Client: The target is a thiol-disulfide isomerase from Alteromonadaceae.

Target sequence: MQKNFITRRARFFRQCLNIAVLIASVTTLNGCVSTQNESPYTYAPSASPYQDVVNAQQRAVEQSKLLLVVLGAQWCHDSTGLAERFATKEMDLILRAHYETVFVDVGTLEDRRNITERFDYPIYYATPTVMVVEPKTSALLNRTSMDIWGRADSIPLSEYIQYFFRFPAMTTAQKAPFINWEATDEEEAYNKEQALRLQSAYDKLGPLLALDLQGNTPQGLNELWKETKGFRTELQKTLIKRAELTLDSESGNGVNTTPALRHYNPFSWEHN

Starting binder: SVEATLREFRERIDRIADPDLREDLRSLFEVLKIFLATDRRQGDDVALAGYLRAFRETLAHAEREDAAAQQ

Co-folded model of the target and the binder:
Amino acid sequence: MQKNFITRRARFFRQCLNIAVLIASVTTLNGCVSTQNESPYTYAPSASPYQDVVNAQQRAVEQSKLLLVVLGAQWCHDSTGLAERFATKEMDLILRAHYETVFVDVGTLEDRRNITERFDYPIYYATPTVMVVEPKTSALLNRTSMDIWGRADSIPLSEYIQYFFRFPAMTTAQKAPFINWEATDEEEAYNKEQALRLQSAYDKLGPLLALDLQGNTPQGLNELWKETKGFRTELQKTLIKRAELTLDSESGNGVNTTPALRHYNPFSWEHN
Amino acid sequence: SVEATLREFRERIDRIADPDLREDLRSLFEVLKIFLATDRRQGDDVALAGYLRAFRETLAHAEREDAAAQQ
């Protein structure tokens, strides 16, 4: 039934939430996996994160697996919460069977647009950022649900299992809309402009975050974080909604409220 | 049928030689059954088929790992 392709993101998320409530009551898993052995699910600094992703993508092609790229950092509780769920026995089985997984350290908000742009995604709007990729085409299969991962530490294990179970089972017909998806020229130009602006905010925040991690929290850091999070959250919301509407256009809906490509007020620090 | 497929999966899991891998698969199989029961109430047959395909491939991968470990 064709309706399942187009409406599944919203229903998928809501179904996951309902299942999570029931399973959390029953499957109070000890969320901590013993880490005596080195976990593959860790954000290690790399001399060339881009090349790590390229190499993982090649392995995914060779092994007939999906590519799973996770951008995050060890200082981020949502990033480490995701890594902990990936390390559980149930998730590790799914991941080893179906994915070539590569973790990318973003340090203190370093620029990783060369990685996200490889998969037609403008920038990371959160840590962690989770990209499920069809490696032969570089198509981003989870394009319309990436916003959930900004709260990764709040997502129960059952919802992780459900989320990562579905992508390996996608048929060619189910993948085709994502493979054929394109931003419009206007959207592409706008997204690039706003990504430059967001990275400029990350470049301002990064040194302050580094001081905070050393135990010396700079005055005003929380306000700058709040302003940056508000901006990136609204950008991501618009990006996802417009992609959903493009993917839905094949259903014949006809009447939609396409979110405008909004003009944002300057950041508080841009008034210098 | 879904019931016949679940019976197949249980029998294949029971034949896994590595006891830790077998128990891990049993744990995942119980979660799969909860997903199937939930989606049946919502009438989403496409999601049901997807879960069954994904689990079958997980199980096949685990069987290959089990066979390799016995060498």
């Amino acid at each position: 039934m064709q309706k399942n392709f187009i409406t599944r993101r919203a229903r998928f998320f809501r179904q996951c939430l309902n299942i999570a409530v029931l399973i959390a009551s029953v499957t109070t898993l000890n969320g901590c996996v013993s880490t005596q052995n080195e976990s593959p699910y860790t954000y290690a600094p790399s001399a060339s994160p881009y090349q790590d992703v390229v190499n993982a993508q090649q392995r995914a092609v060779e092994q007939s697996k999906l590519l799973l790229v996770v951008l995050g950092a060890q200082w981020c509780h949502d990033s480490t919460g995701l890594a902990e769920r990936f390390a559980t026995k149930e998730m590790d089985l799914i991941l080893r069977a179906h994915y070539e997984t590569v973790f990318v350290d973003v340090g203190t908000l370093e620029d990783r647009r060369n990685i996200t742009e490889r998969f037609d995604y403008p920038i990371y709007y959160a840590t962690p950022t989770v990209m499920v990729v069809e490696p032969k085409t570089s198509a981003l299969l989870n394009r319309t649900s990436m916003d959930i991962w900004g709260r990764a530490d709040s997502i129960p294990l059952s919802e992780y299992i459900q989320y990562f179970f579905r992508f390996p089972a996608m048929t060619t017909a189910q993948k085709a809309p994502f493979i054929n998806w394109e931003a419009t020229d206007e959207e592409e130009a706008y997204n690039k402009e706003q990504a430059l602006r967001l990275q400029s905010a990350y470049d301002k925040l990064g040194p302050l975050l580094a001081l905070d991690l050393q135990g010396n929290t700079p005055q005003g850091l929380n306000e700058l974080w709040k302003e940056t999070k508000g901006f990136r959250t609204e950008l991501q919301k618009t990006l996802i909604k417009r992609a959903e509407l493009t993917l839905d256009s094949e259903s014949g809906n006809g009447v939609n409220t396409t979110p405008a490509l909004r003009h944002y007020n300057p950041f508080s620090w841009e008034h210098n | 049928s879904v019931e016949a497929t679940l019976r197949e999966f249980r029998e294949r899991i029971d034949r896994i030689a590595d006891p830790d891998l077998r128990e891990d698969l049993r744990s995942l199989f119980e979660v799969l059954k909860i997903f199937l029961a939930t989606d049946r109430r919502q009438g989403d047959d496409v999601a049901l088929a997807g879960y069954l395909r994904a689990f079958r491939e997980t199980l096949a991968h685990a069987e290959r790992e089990d066979a390799a470990a016995q060498q």

Consultant: All the structures and binding effects discussed here are predicted by computation, not measured.

Client: The first round changes the binder's Phe35 to Tyr, on helix 2. What happens?

Consultant: Computed binding goes down, so the starting design remains the baseline. Phe35 rests against the target's Ser158, Ile161 and Gln162. Tyrosine adds hydrogen bonding to the backbone there but gives up packing against Ser158, apparently a poor trade in this design.

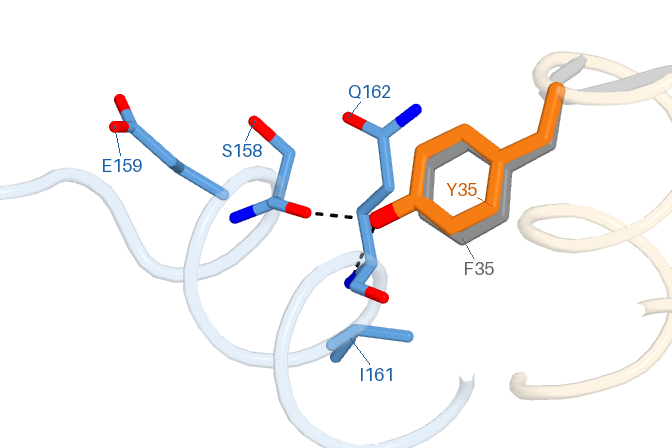
Phe35 to Tyr is overlaid near target Ser158, Glu159, Ile161 and Gln162, with the old side chain gray, the new one orange and target residues blue. Dashes in these pictures mark polar contacts in a single prediction; a bond that most other predictions lack is treated as absent in the text.

Client: What about the binder's Gln42 to Gly, also on helix 2?

Consultant: Computed binding stays about level, and Gln42 is retained. Neither residue makes lasting contact with the target, which may explain the indifference.

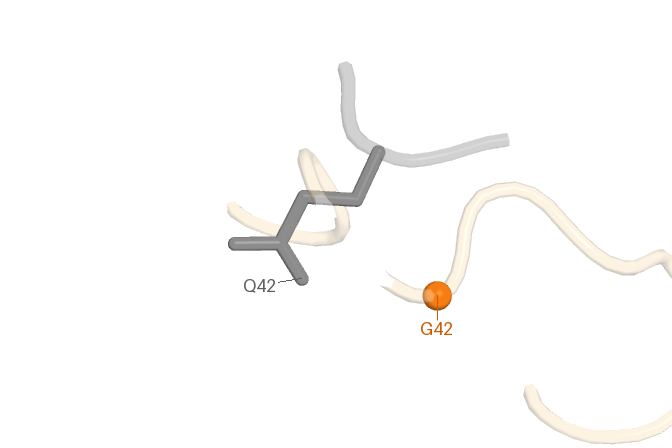
Gln42 to Gly is overlaid, with no target residue near enough to draw.

Client: And Ile34 to Gly, on the same helix?

Consultant: Computed binding goes up sharply, and Gly34 enters the baseline. Neither residue steadily touches the target, but the binder repositions: its Leu28 gains packing against target Leu93, while its Arg53 loses packing against target Ala169. Removing bulk may allow a better fit, though the contacts don't explain so large a gain.

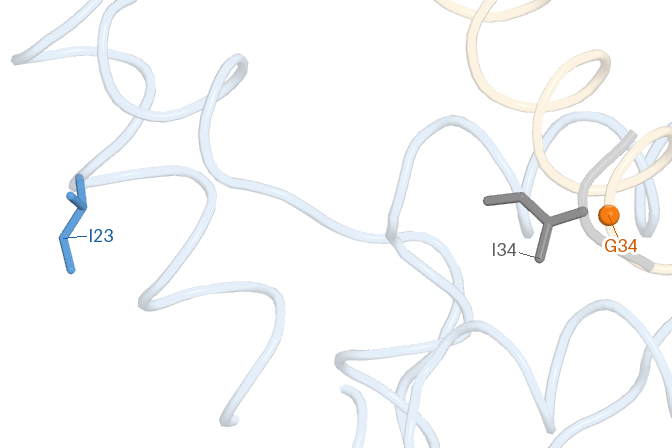
Ile34 to Gly is shown with target Ile23.

Client: How does Arg53 to Ala fare, on the binder's helix 3?

Consultant: It sends computed binding down, so Arg53 stays. Arginine hydrogen-bonds to the backbone of target Ala169, whereas alanine's short side chain has no donor and loses touch. That missing bond is the likely cost.

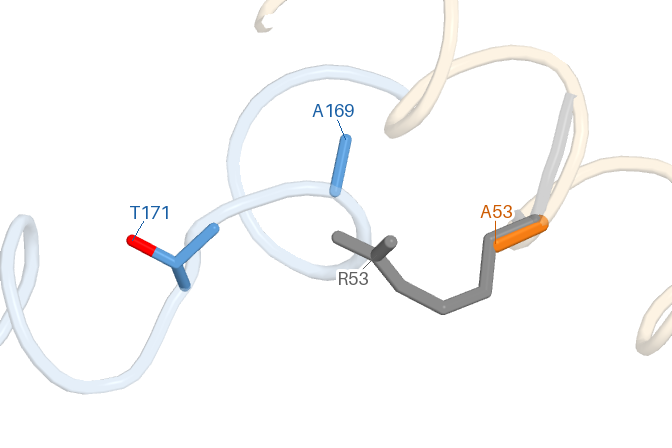
Arg53 to Ala is shown with target Ala169 and Thr171.

Client: What does Gly50 to Leu do, a turn earlier?

Consultant: Computed binding goes down steeply, and the baseline keeps glycine. Gly50 only grazes target Ala169; leucine presses against it, and the binder shifts. Binder Phe35 gains contact with target Phe165, but binder Tyr51 and Glu57 lose their packing against target Phe165 and His98, respectively. There seems to be too little room for leucine.

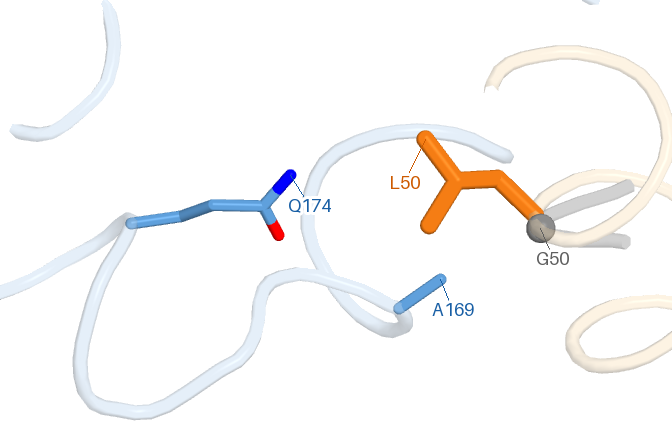
Gly50 to Leu is overlaid near target Ala169 and Gln174.

Client: And the binder's Thr58 to Asn, further along helix 3?

Consultant: Computed binding goes down, leaving Thr58 in place. Threonine packs against target Leu93 and Ala97 and hydrogen-bonds to His98. Asparagine exchanges the Leu93 packing for a backbone hydrogen bond, and binder Glu57 comes away from His98. Despite new contacts by binder Phe35 and Tyr51, threonine's compact, branched shape appears to fit better.

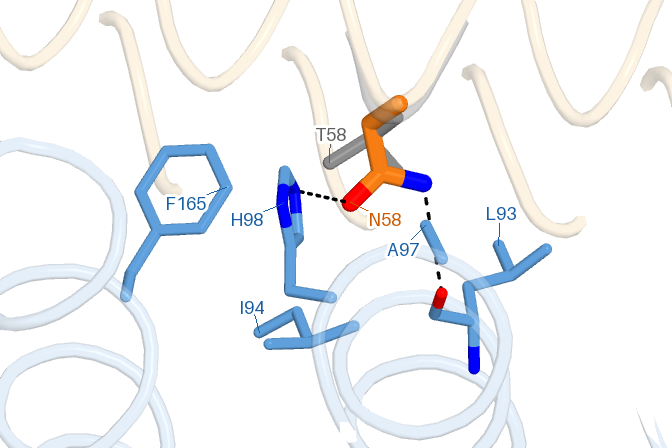
Thr58 to Asn is shown with target Leu93, Ala97 and His98.

Client: What comes of the binder's Phe35 to Leu?

Consultant: This round takes computed binding down, so Phe35 remains. Leucine still meets target Gln162 but no longer Ile161, and the binder moves. This baseline probably needs the ring's reach.

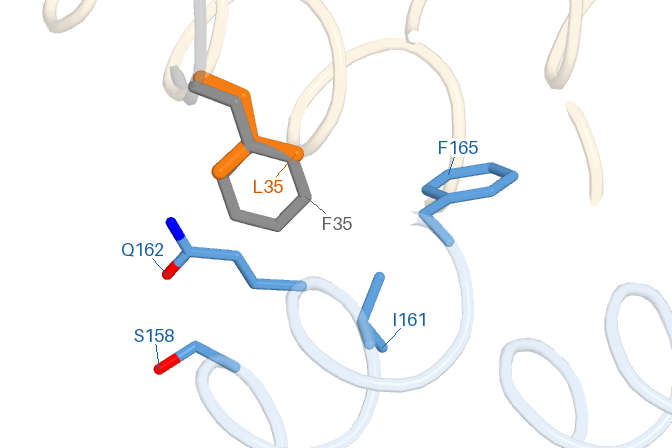
Phe35 to Leu is shown with target Ser158, Ile161, Gln162 and Phe165.

Client: How about Val31 to Tyr, on the binder's helix 2?

Consultant: Computed binding goes up, and Tyr31 joins Gly34 in the baseline. Valine reaches only target Ile161. With the binder settling differently, tyrosine spans Glu90, Ser158 and Ile161. A broad ring with a polar tip plausibly suits this partly hydrophobic, partly polar surface.

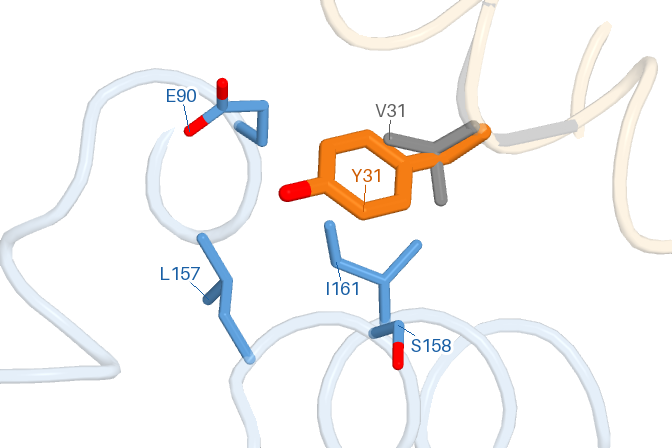
Val31 to Tyr is overlaid near target Glu90, Leu157, Ser158 and Ile161.

Client: And Ala54 to Leu, on the binder's helix 3?

Consultant: Computed binding goes down, so alanine stays. Ala54 sits against target Phe165, its backbone hydrogen-bonded to target His98. Leucine touches His98, Phe165 and Pro168, but the bond disappears, and binder Leu28, Glu57 and Thr58 each lose some packing. The extra bulk may wedge the surfaces apart.

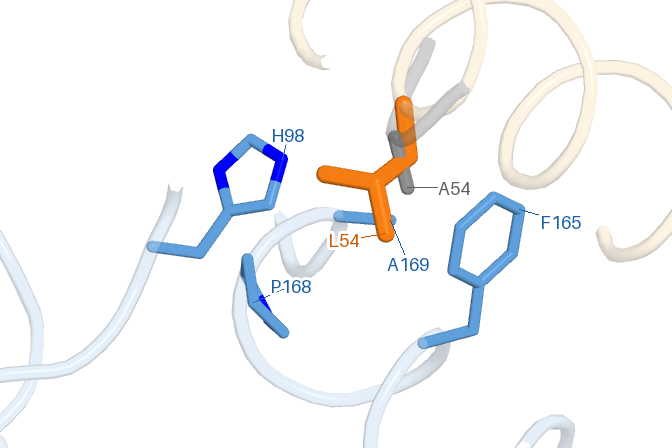
Ala54 to Leu is shown with target His98, Phe165, Pro168 and Ala169.

Client: What about the binder's Thr58 to Glu?

Consultant: The replacement brings computed binding down and is dropped. Glutamate keeps the contacts with target Leu93 and His98 but loses Ala97. Although binder Ala54 gains packing, Tyr51 parts from target Gln162, and Glu57 from His98. Like asparagine, glutamate seems unable to reproduce threonine's snug fit.

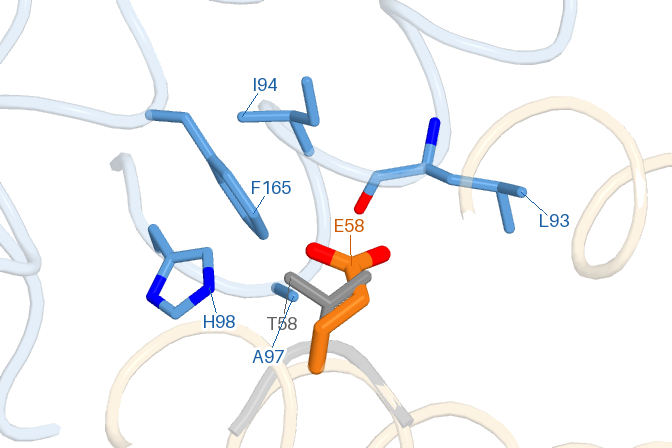
Thr58 to Glu is shown with target Leu93, Ala97 and His98.

Client: And Leu25 to Met, on the binder's helix 2?

Consultant: Computed binding hardly moves, and Leu25 stays. Both side chains lie against target Leu93, suggesting that either hydrophobic residue serves.

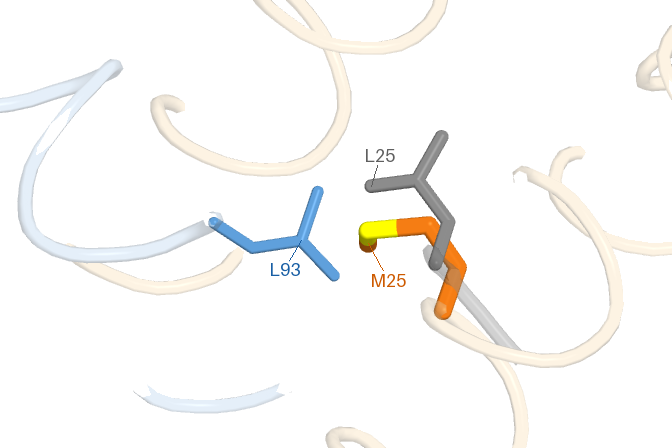
Leu25 to Met is shown with target Leu93.

Client: What does Phe35 to Tyr do on the present baseline?

Consultant: This time computed binding holds steady, and Phe35 is kept. Tyrosine again gains backbone hydrogen bonding, while losing packing against target Ser158 and Phe165. Binder Tyr31 now also covers Ser158, perhaps making the trade affordable.

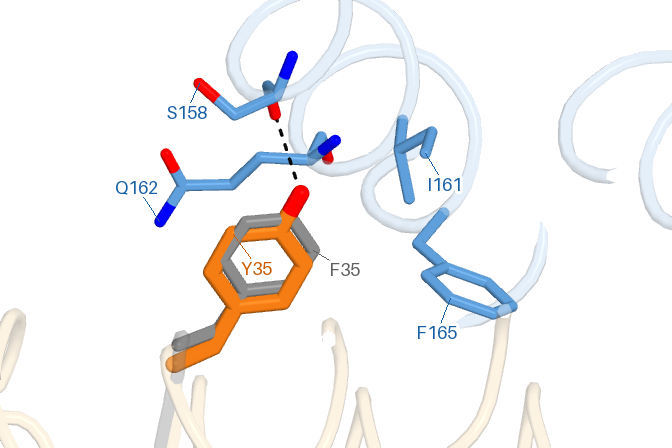
Phe35 to Tyr is shown with target Ser158, Ile161, Gln162 and Phe165.

Client: How does the binder's Leu25 to Arg fare?

Consultant: Computed binding goes far down, so leucine remains. The variant has no reliably predicted placement, so its contacts are unknown. Putting a charge where leucine meets the target's hydrophobic Leu93, near the positive Arg96, is a plausible cause.

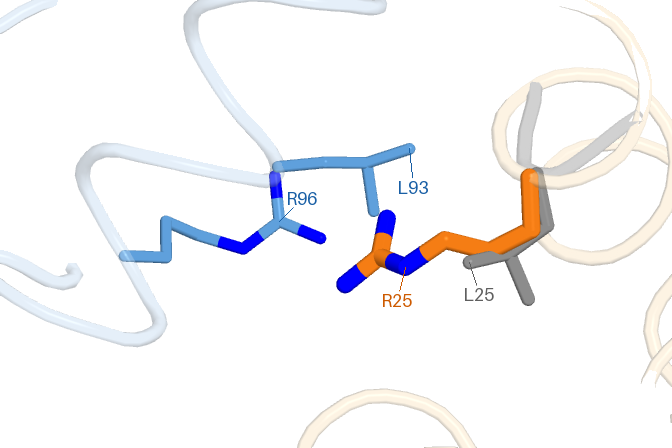
Leu25 to Arg is laid onto the baseline's pose near target Leu93 and Arg96.

Client: And Phe35 to Leu on this baseline?

Consultant: Computed binding is essentially unchanged, and Phe35 stays. Leucine retains target Gln162 but loses Ser158, Ile161 and Phe165. Binder Tyr51 also stops packing against Gln162, while Tyr31 picks up target Leu157. Both replacements at position 35 cost less once Tyr31 is present, suggesting that it shares the load.

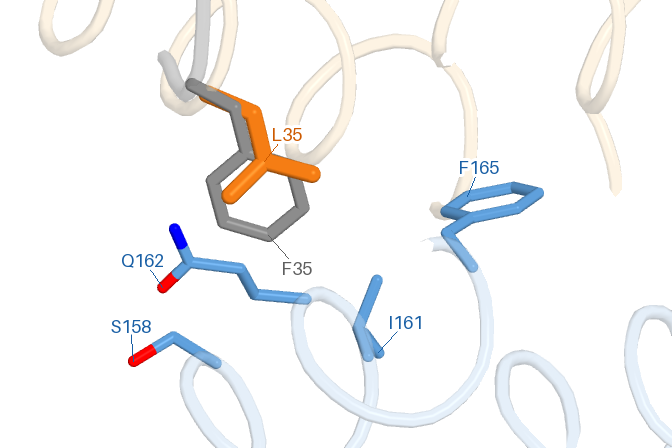
Phe35 to Leu is shown with target Ser158, Ile161, Gln162 and Phe165.

Client: What about Asp24 to Trp, on the binder's helix 2?

Consultant: Computed binding goes down, and Asp24 is retained. Both residues lean on target Lys89, so the large ring finds no new partner. Aspartate's negative charge probably suits that lysine better.

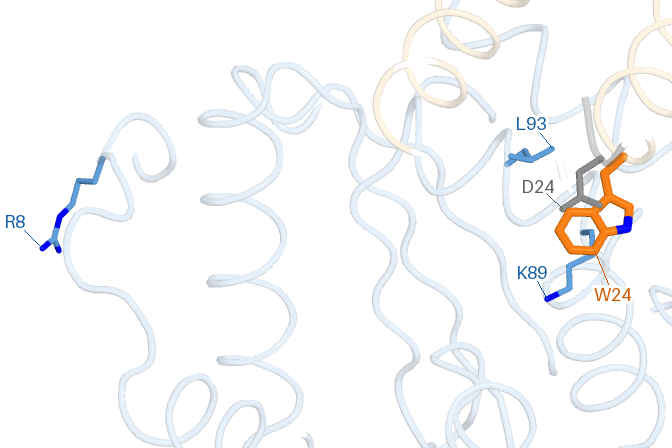
Asp24 to Trp is shown with target Arg8, Lys89 and Leu93.

Client: And Ser27 to Arg, a turn along?

Consultant: Computed binding stays much the same, so serine remains. Ser27 hydrogen-bonds to target Glu90. Arginine makes a salt bridge instead, but binder Leu28 and Tyr31 lose their packing against Glu90, which may cancel the benefit.

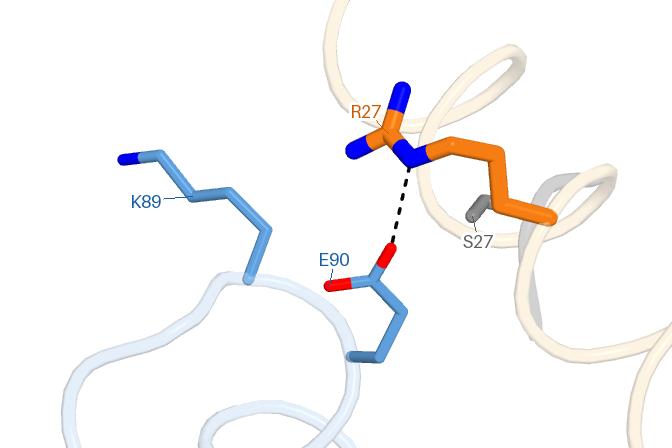
Ser27 to Arg is shown with target Lys89 and Glu90.

Client: What happens with Asp39 to Phe, on the same helix?

Consultant: Computed binding goes up, and Phe39 enters the baseline. Aspartate has no stable target contact, and phenylalanine merely brushes target Gln162. The benefit may be indirect: binder Tyr51 now hydrogen-bonds to the backbone of Gln162 instead of its side chain, and gains packing against target Arg166 and Ala169.

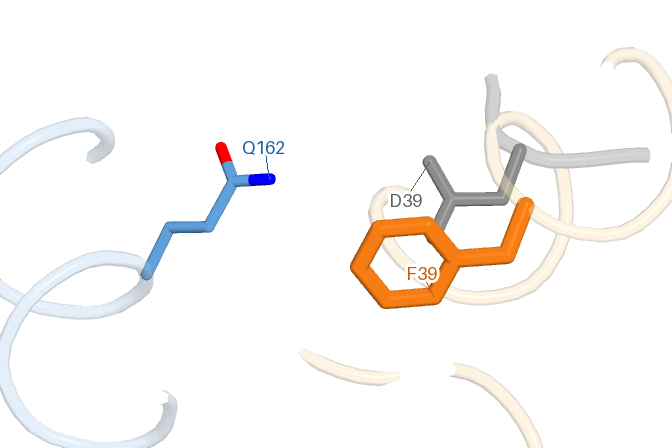
Asp39 to Phe is shown with target Gln162.

Client: Which design ranks highest overall?

Consultant: The one combining Val31 to Tyr, Ile34 to Gly and Asp39 to Phe. Its computed binding is far above the start's, and its interface is confidently predicted.

Its sequence: SVEATLREFRERIDRIADPDLREDLRSLFEYLKGFLATFRRQGDDVALAGYLRAFRETLAHAEREDAAAQQ

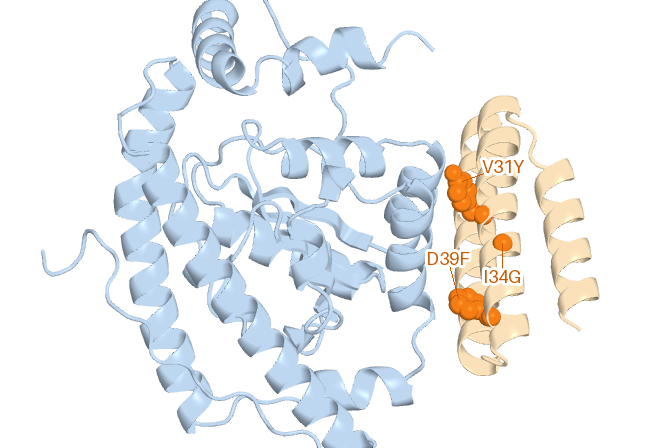
The whole final complex shows the target in pale blue and the binder in pale orange, with side chains that differ from the start as orange spheres.

Client: So what does this target want from a binder?

Consultant: The predictions favor hydrophobic coverage of the target's Leu93, Ile94, Ile161 and Phe165. On the binder's helix 2, that means Leu28, leucine or methionine at 25, and tyrosine at 31, with phenylalanine at 35 mattering less once Tyr31 is present. On helix 3, Tyr51 packs broadly, Arg53 reaches the target backbone, and compact Ala54 and Thr58 hydrogen-bond to target His98. Binder His61 and Glu65 engage target Arg96, though no round tests them. Glycine at 34 and phenylalanine at 39 are favored despite little direct contact.

The predictions disfavor leucine's bulk at binder positions 50 and 54, arginine at 25, tryptophan at 24, and asparagine or glutamate at 58. They also give no reward here for a new hydrogen bond or salt bridge that comes at the expense of existing packing.